The target was phenyloxazoline synthase MbtB from Corynebacterium.

Target sequence: MSEQDDRTVGTVGTTGDAGGAVPAGAGTPGAGPAELDAVMDRLTAKVAGLMNIGVSEIDPEEELMDQGLDSVRLVEVVSFLREQGYRADFADLAEDSSLSAWRELLEDLGEDLGD

Starting minibinder sequence: SFRRMMLLPFKSTYEDFFAEFDRSISALEARPPGALSKRQREKLRALLISRRDVQNYIEMLEAML

A model of the two together, with the target as the first chain:
């Protein structure tokens, strides 16, 4: 049940709340550029860990699947994004597996969830 | 055991994705062959490969349990 975001609506809206943001739920779809930047930082770190390389070694314009990110690891990426509250789809991420493409995808998904 | 507690939720995640791939494949295969665009045929091929890779991974996880 992907809608039991019972825990998901930890939506952004709390910029002044720097130290105490504890998600009560799983969903924190980014509503603005700063939130998207934070999600992209966490995503980049996740991908770097999965590929066992440093974050500085990732070219955001290059497809990660051409660099060794396989389908099994991509499942972990999609799962990670869903835990952040995005309705990410495996085939969409696999279509262009660059971080720049994924940022655009998340921006669009965040607009749909940001109501 | 500790191993089972760690691996079972992890395996469950991959089982959910396997089901997603299976549904997407079934939807594409239900269409007449001439109705699929080149892009849809490439998507179908990629999904078949991904479903197999994920299935193999699930089997490996099961062997560890």
């Amino acid at each position: 049940m992907s809608e039991q975001d019972d825990r998901t609506v930890g939506t952004v809206g709390t910029t002044g709340d720097a130290g105490g943001a504890v998600p009560a739920g799983a969903g924190t779809p980014g509503a603005g550029p700063a939130e998207l930047d934070a999600v992209m930082d966490r995503l980049t770190a996740k991908v770097a860990g999965l590929m066992n390389i440093g974050v500085s070694e990732i070219d955001p314009e290059e497809e990660l699947m051409d660099q060794g990110l396989d389908s099994v690891r991509l499942v972990e990426v999609v799962s990670f994004l869903r835990e952040q509250g995005y309705r990410a789809d495996f085939a969409d991420l696999a279509e262009d597996s660059s971080l720049s493409a994924w940022r655009e995808l998340l921006e669009d998904l965040g607009e749909d969830l940001g109501d | 055991s500790f191993r089972r507690m760690m691996l079972l939720p992890f395996k469950s995640t991959y089982e959910d994705f396997f089901a997603e791939f299976d549904r997407s494949i079934s939807a594409l295969e239900a269409r007449p062959p001439g109705a699929l665009s080149k892009r849809q045929r490439e998507k179908l091929r990629a999904l078949l490969i991904s479903r197999r890779d994920v299935q193999n991974y699930i089997e490996m996880l099961e062997a560890m349990l």

All structures and binding effects described here were predicted by computer, and none was measured in a laboratory.

## Variant 1: Phe17 and Asp53

This variant changed the binder's phenylalanine 17 to alanine and aspartate 53 to glutamine. Phe17, on helix 1, had rested against the target's Val75, Val78, Ser79 and Arg82, while Asp53, on helix 2, only grazed its Ser71 and Val72.

The binder was now predicted to bind far less readily, so the starting design remained the running best. No reliable bound arrangement emerged. Losing a large, well-packed ring was a plausible cause, although neither replacement was tested alone.

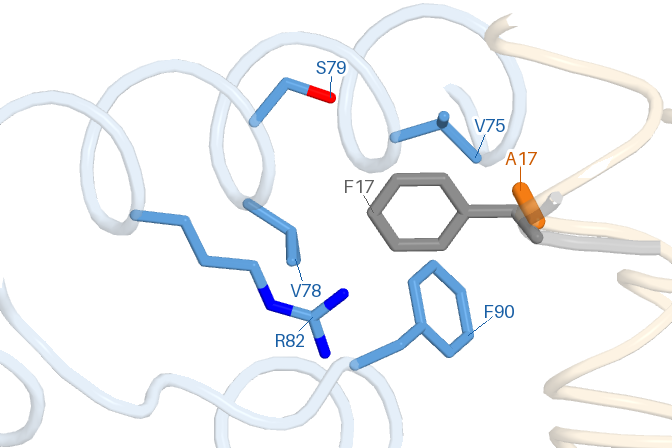
Phenylalanine 17 to alanine, with the old side chain in gray, the new one in orange and the target's Val75, Val78, Ser79, Arg82 and Phe90 in blue. These views use one predicted model apiece and draw its polar contacts as dashes; only those that persist from model to model count as bonds in the text.

## Variant 2: Ala35

In a binder loop, alanine 35 to lysine replaced a residue that had no lasting contact with the target.

Predicted affinity held about steady, and the replacement was not kept. Lys35 found no regular partner either, probably explaining the indifference. Elsewhere, binder Phe17 picked up target Phe90, and binder Phe10 lost touch with target Glu76.

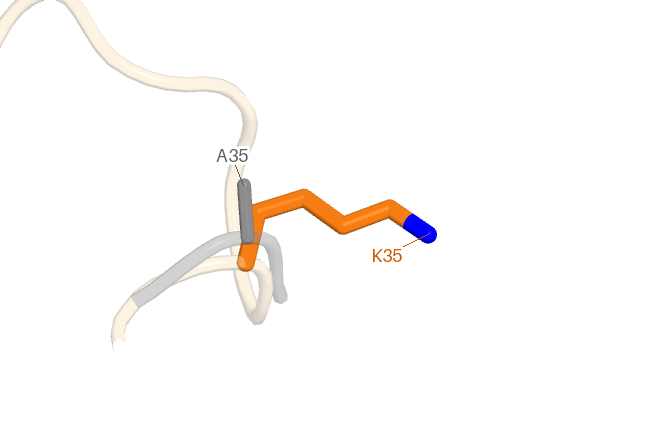
Alanine 35 to lysine, with the old binder overlaid on the new pose and no target residue near enough to draw.

## Variant 3: Ser50

Next came serine 50 to phenylalanine on the binder's helix 2. The serine had hydrogen-bonded to the target's Ser71 and sat against its Phe90.

This binder was predicted to underperform the running best by a wide margin, and it could not be placed on the target with confidence. Phenylalanine cannot supply that hydrogen bond, and its ring was probably too large for the space.

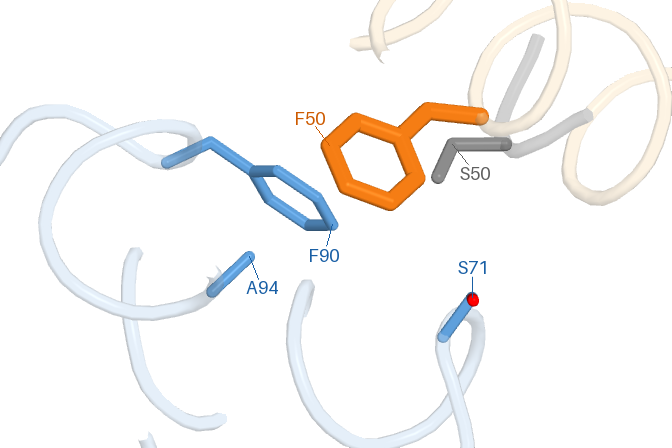
Serine 50 to phenylalanine, beside the target's Ser71, Phe90 and Ala94.

## Variant 4: Glu20

On the binder's helix 1, glutamate 20 to tryptophan replaced a residue that formed a salt bridge with target Arg82 while lying near the like charge of target Asp89.

The replacement greatly weakened predicted affinity and left no dependable model of the complex. Any relief from charge repulsion seemed to be outweighed by the lost salt bridge, the added bulk or both.

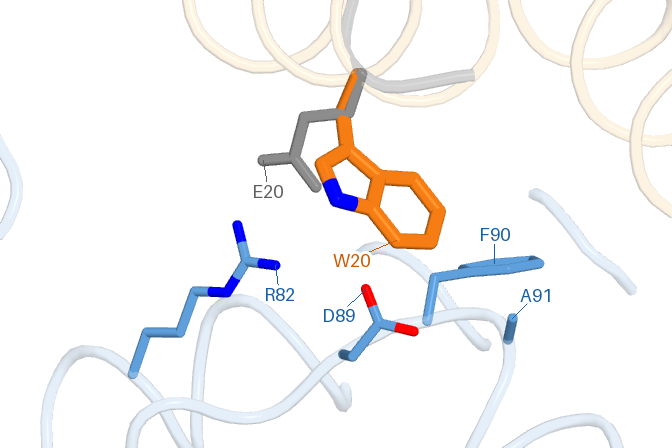
Glutamate 20 to tryptophan, overlaid on the earlier design's pose, with target Arg82, Asp89, Phe90 and Ala91.

## Variant 5: Glu20

Glutamate 20 to tyrosine swapped the same partner of target Arg82 for a ring tipped with a hydroxyl.

Predicted binding went down sharply, and the binder's placement was uncertain. A hydroxyl can form hydrogen bonds, but it was apparently no substitute for a negative charge opposite arginine.

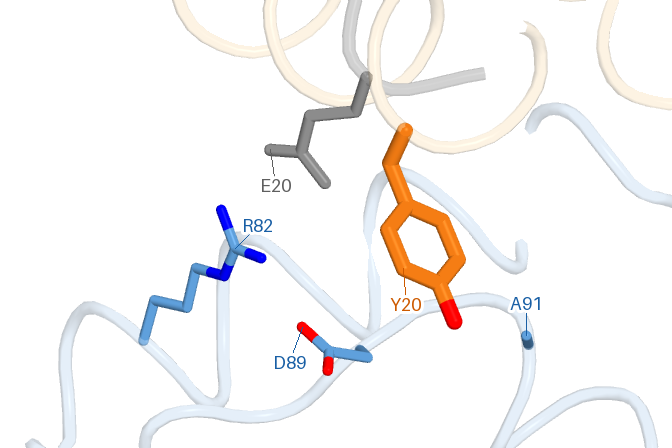
Glutamate 20 to tyrosine, near the target's Arg82, Asp89 and Ala91.

## Variant 6: Glu20

Glutamate 20 to histidine put a smaller, polar ring where the binder had paired with target Arg82.

The binder was expected to bind far less readily, again without a convincing bound structure. All three rings lacked glutamate's charge, which suggested that the salt bridge mattered, though poor fit could also have contributed. Glu20 stayed.

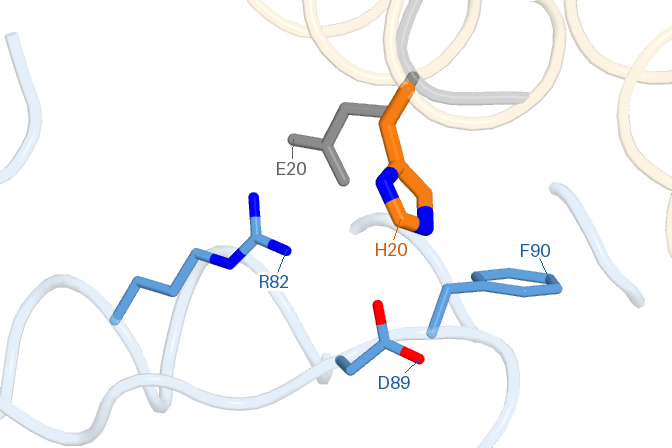
Glutamate 20 to histidine, overlaid on the earlier design's pose, with target Arg82, Asp89 and Phe90.

## Variant 7: Phe10 and Ser50

This variant combined phenylalanine 10 to tyrosine with serine 50 to asparagine. The binder's Phe10, on helix 1, had leaned on target Glu76, and its Ser50 had met target Ser71 and Phe90.

With both introduced, computed affinity fell steeply, and the new contacts could not be trusted. This second setback with a larger residue at position 50 hinted at a tight space, but the tyrosine may have shared the blame.

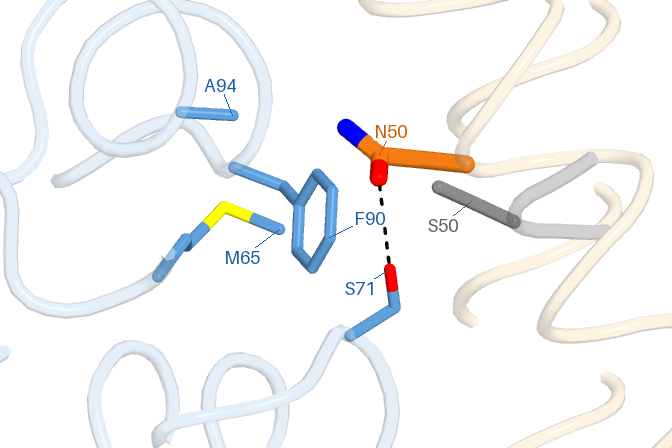
Serine 50 to asparagine, among the target's Met65, Ser71, Phe90 and Ala94.

## Variant 8: Lys43

Lysine 43 to arginine altered a residue on the binder's helix 2 that had only brushed target Ala91.

The variant was predicted to outbind the running best and took its place. Arg43 packed against the target's Ala91 and formed salt bridges with its Asp89 and Asp92. Since the charge was unchanged, the gain likely came from arginine's longer reach and broad guanidinium group, which can engage two carboxylates at once.

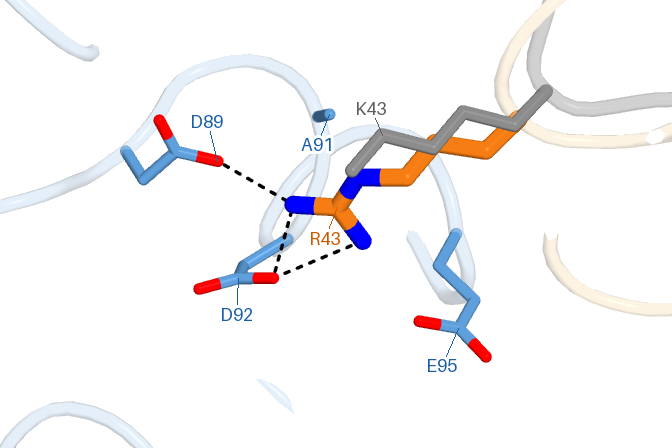
Lysine 43 to arginine, with the target's Asp89, Ala91, Asp92 and Glu95.

## Variant 9: Arg43 and Leu47

Two helix 2 replacements came together, arginine 43 to glutamate and leucine 47 to alanine. The binder's Arg43 had bridged the two target aspartates, and its Leu47 had lightly touched target Ala91.

The pair severely weakened modelled affinity, with no clear docking position. Glutamate was probably repelled by the acidic patch, although trimming the leucine could have hurt too.

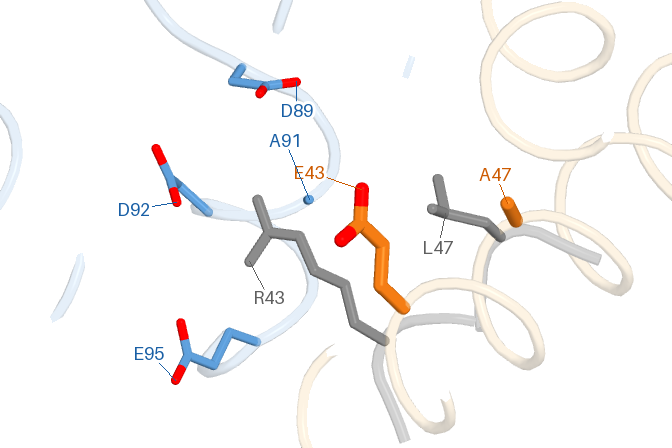
Arginine 43 to glutamate and leucine 47 to alanine, with target Asp89, Ala91, Asp92 and Glu95.

## Variant 10: Arg43

Arginine 43 to glutamine put a neutral, polar side chain where the binder had engaged target Asp89, Ala91 and Asp92.

Predicted binding went down, so arginine was retained. Gln43 lay against the target's Ala91 and Glu95 and hydrogen-bonded to its Asp92, but both salt bridges were gone. Binder Phe10 also slipped off target Glu76. A neutral hydrogen bond appeared to be worth less here than charge pairing.

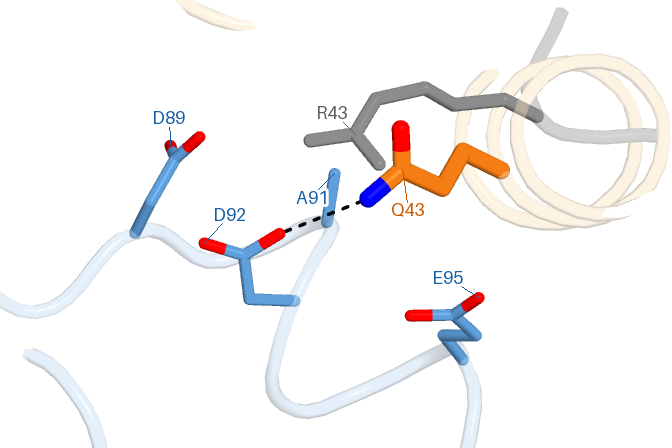
Arginine 43 to glutamine, beside the target's Asp89, Ala91, Asp92 and Glu95.

## Variant 11: Tyr14

On the binder's helix 1, the replacement was tyrosine 14 to histidine. Tyr14 had covered the target's Val72 and Val75 and made hydrogen bonds to its Val72 backbone and Glu76.

The binder was now predicted to bind less readily. His14 kept the backbone bond and both valine contacts, but it touched target Glu76 without hydrogen-bonding to it. That missing bond, or a smaller and more polar ring over the valines, could explain the drop.

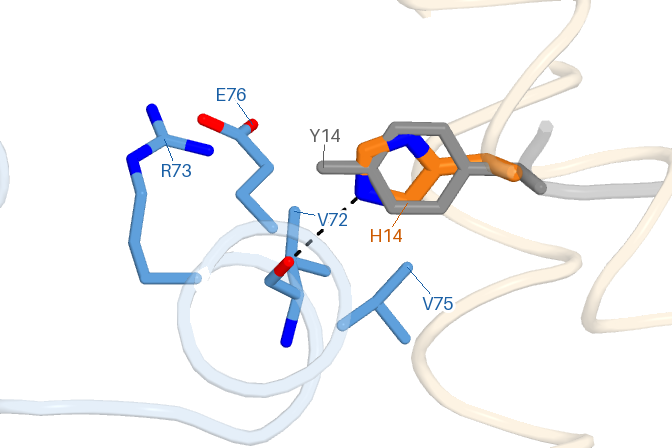
Tyrosine 14 to histidine, with the target's Val72, Arg73, Val75 and Glu76.

## Variant 12: Phe10 and Arg39

Phenylalanine 10 to leucine was paired with arginine 39 to lysine. Binder Phe10 had rested on target Glu76, and binder Arg39, on helix 2, had formed a salt bridge with target Glu95.

With these introduced, predicted affinity fell. Lys39 preserved the bridge, whereas Leu10 made no consistent contact. That pointed toward position 10, although lysine might also have been a weaker partner than arginine.

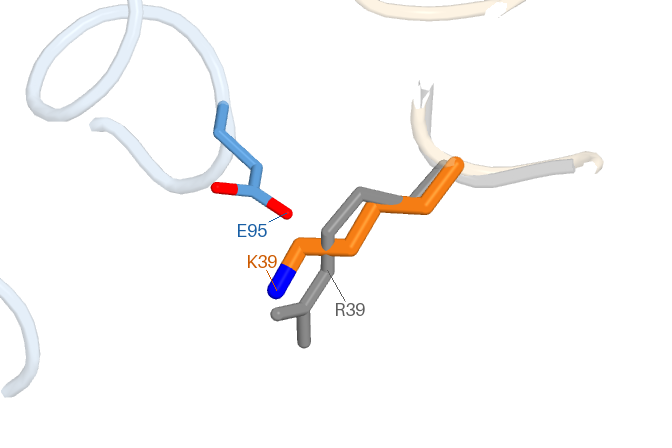
Arginine 39 to lysine near target Glu95, with the old binder overlaid on the new pose.

## Variant 13: Phe10 and Glu42

This variant changed phenylalanine 10 to lysine and glutamate 42 to lysine. The binder's Phe10 had lain against target Glu76, while its Glu42, on helix 2, had no stable contact.

The new binder outbound the running best in the predictions, and both replacements were carried forward. Lys10 formed a salt bridge with target Glu76, which binder Tyr14 now also packed against, and Lys42 just reached target Glu95. Both changes plausibly suited the acidic surface, but their contributions could not be separated.

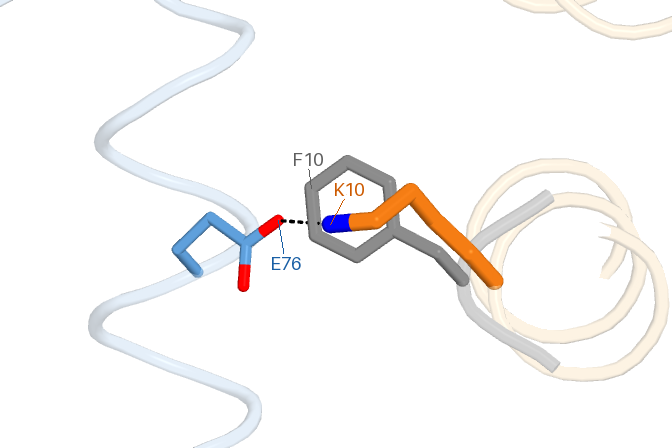
Phenylalanine 10 to lysine, beside the target's Glu76.

## Variant 14: Lys10

Lysine 10 to glycine removed the binder side chain that had paired with target Glu76.

The replacement weakened predicted affinity and was dropped. Gly10 had no regular contact, and binder Tyr14 stopped packing against target Glu76, although binder Lys42 gained packing and a backbone hydrogen bond with target Glu95. This supported a role for the Lys10 salt bridge, with the caveat that glycine can also destabilize a helix.

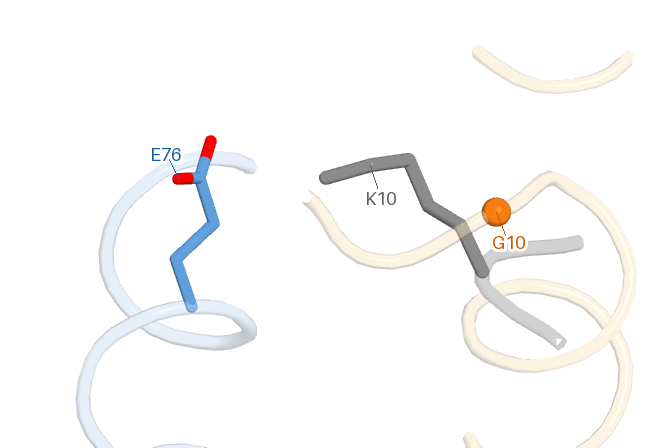
Lysine 10 to glycine, beside the target's Glu76.

## Variant 15: Phe17 and Arg43

Phenylalanine 17 to valine came with arginine 43 to methionine. The binder's ring had contacted target Val75, Val78 and Arg82, and its arginine had engaged target Asp89, Ala91 and Asp92.

Computed binding went down heavily, leaving no credible bound arrangement. Valine lacks the ring's reach and methionine lacks arginine's charge, so both binder helices may have lost an anchor.

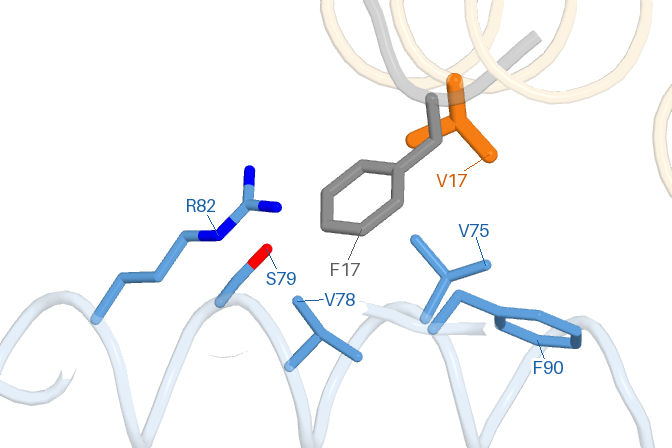
Phenylalanine 17 to valine, with target Val75, Val78, Ser79, Arg82 and Phe90.

## Variant 16: Leu47

Leucine 47 to isoleucine moved the branch point of a side chain on the binder's helix 2 that sat against target Ala91.

The binder was predicted to bind far less readily. Ile47 still touched the same alanine, so the contacts did not explain the loss. Branching closer to the backbone may have disturbed the helix or its packing.

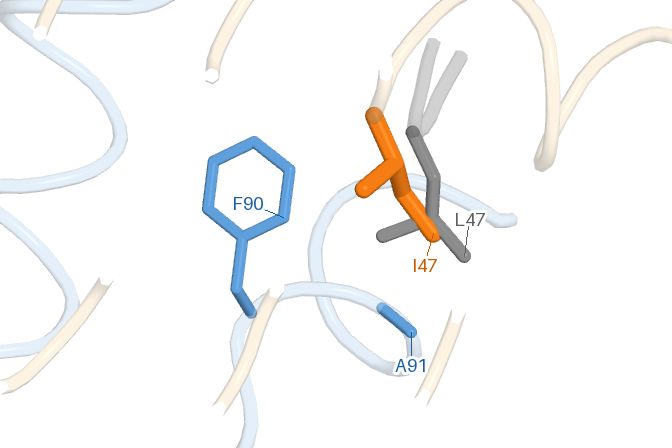
Leucine 47 to isoleucine, next to the target's Phe90 and Ala91.

## Variant 17: Phe21

On the binder's helix 1, phenylalanine 21 to isoleucine replaced a ring that had pressed against target Phe90.

Predicted affinity rose, making this the running best. Ile21 kept that contact. The binder's Glu20 and Lys42 gained hydrogen bonds to the backbones of target Phe90 and Glu95, respectively, while binder Arg43 settled against target Glu95 and lost its bridge to target Asp89. The smaller side chain may have let the binder seat itself more snugly.

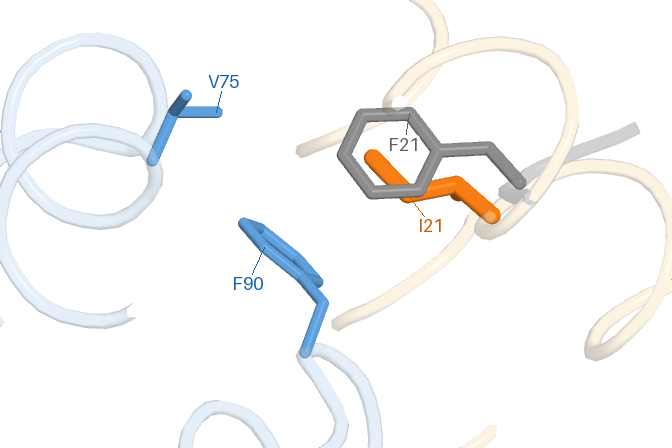
Phenylalanine 21 to isoleucine, with the target's Val75 and Phe90.

## Variant 18: Asp22

Aspartate 22 to glutamate lengthened a side chain on the binder's helix 1 that had no persistent target contact.

The variant roughly matched the running best in predicted binding and was not adopted. Glu22 also stayed out of the interface, where a longer acid presumably made little difference.

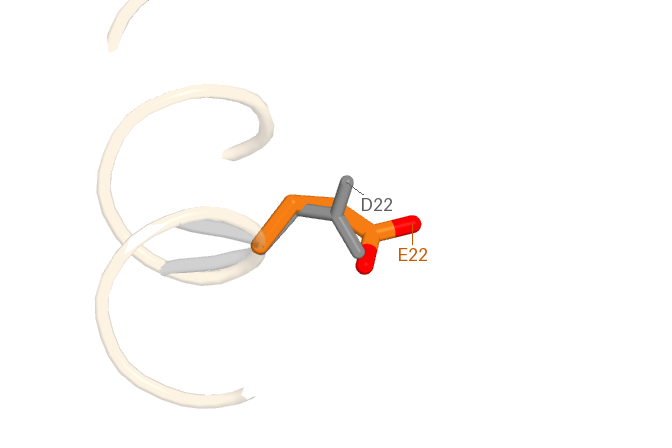
Aspartate 22 to glutamate, with no target residue close enough to show.

## Variant 19: Lys42

Lysine 42 to arginine changed a binder residue that by now had a salt bridge to target Glu63 and a hydrogen bond to the backbone of target Glu95.

The replacement left predicted affinity about as it was, and lysine stayed. Arg42 kept the backbone bond but lost the salt bridge, suggesting that this bridge added little.

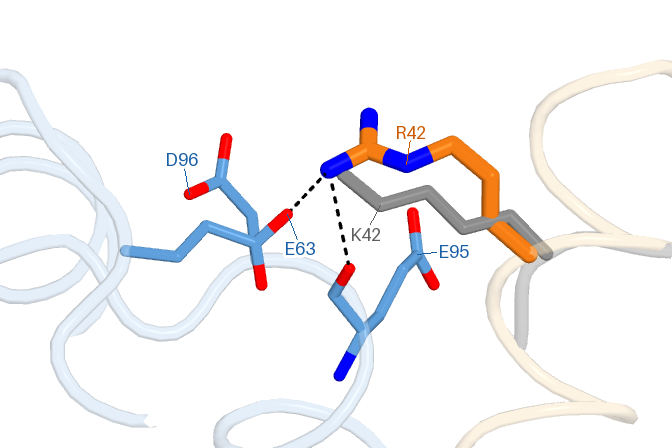
Lysine 42 to arginine, with the target's Glu63, Glu95 and Asp96.

## The overall best

Variant 17 was the best design, with a confidently modelled interface and far better predicted binding than the start. It carried phenylalanine 10 to lysine, phenylalanine 21 to isoleucine, glutamate 42 to lysine and lysine 43 to arginine.

Final sequence: SFRRMMLLPKKSTYEDFFAEIDRSISALEARPPGALSKRQRKRLRALLISRRDVQNYIEMLEAML

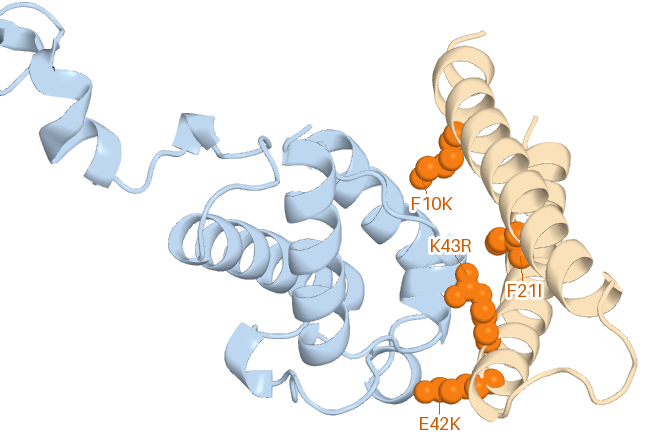
The whole final complex, with the target in pale blue, the binder in pale orange and side chains that differ from the start as orange spheres.

## What this target wanted

The predictions favored a hydrophobic center with closely fitted side chains. On the binder, that meant tyrosine at 14 over target Val72 and Val75, phenylalanine at 17 against target Val75, Val78, Arg82 and Phe90, and isoleucine at 21 and leucine at 47 beside target Phe90. Small, polar Ser50 suited the space by target Ser71. The binder's Ala46 and Tyr57 added packing but were never varied.

Around that center, the predictions favored complementary charges: binder Glu20 opposite target Arg82, and binder Arg39, Lys42 and especially Arg43 facing the acidic region around target Asp92 and Glu95. Lysine also beat glycine at binder position 10, although its bridge to target Glu76 was not among the final model's main contacts.

The replacements to avoid, by prediction, were rings at binder position 20, bulk at 50, histidine at 14, isoleucine at 47 and loss of the positive charge at 43. Shrinking Phe17 also looked costly, though it was only tested alongside other replacements.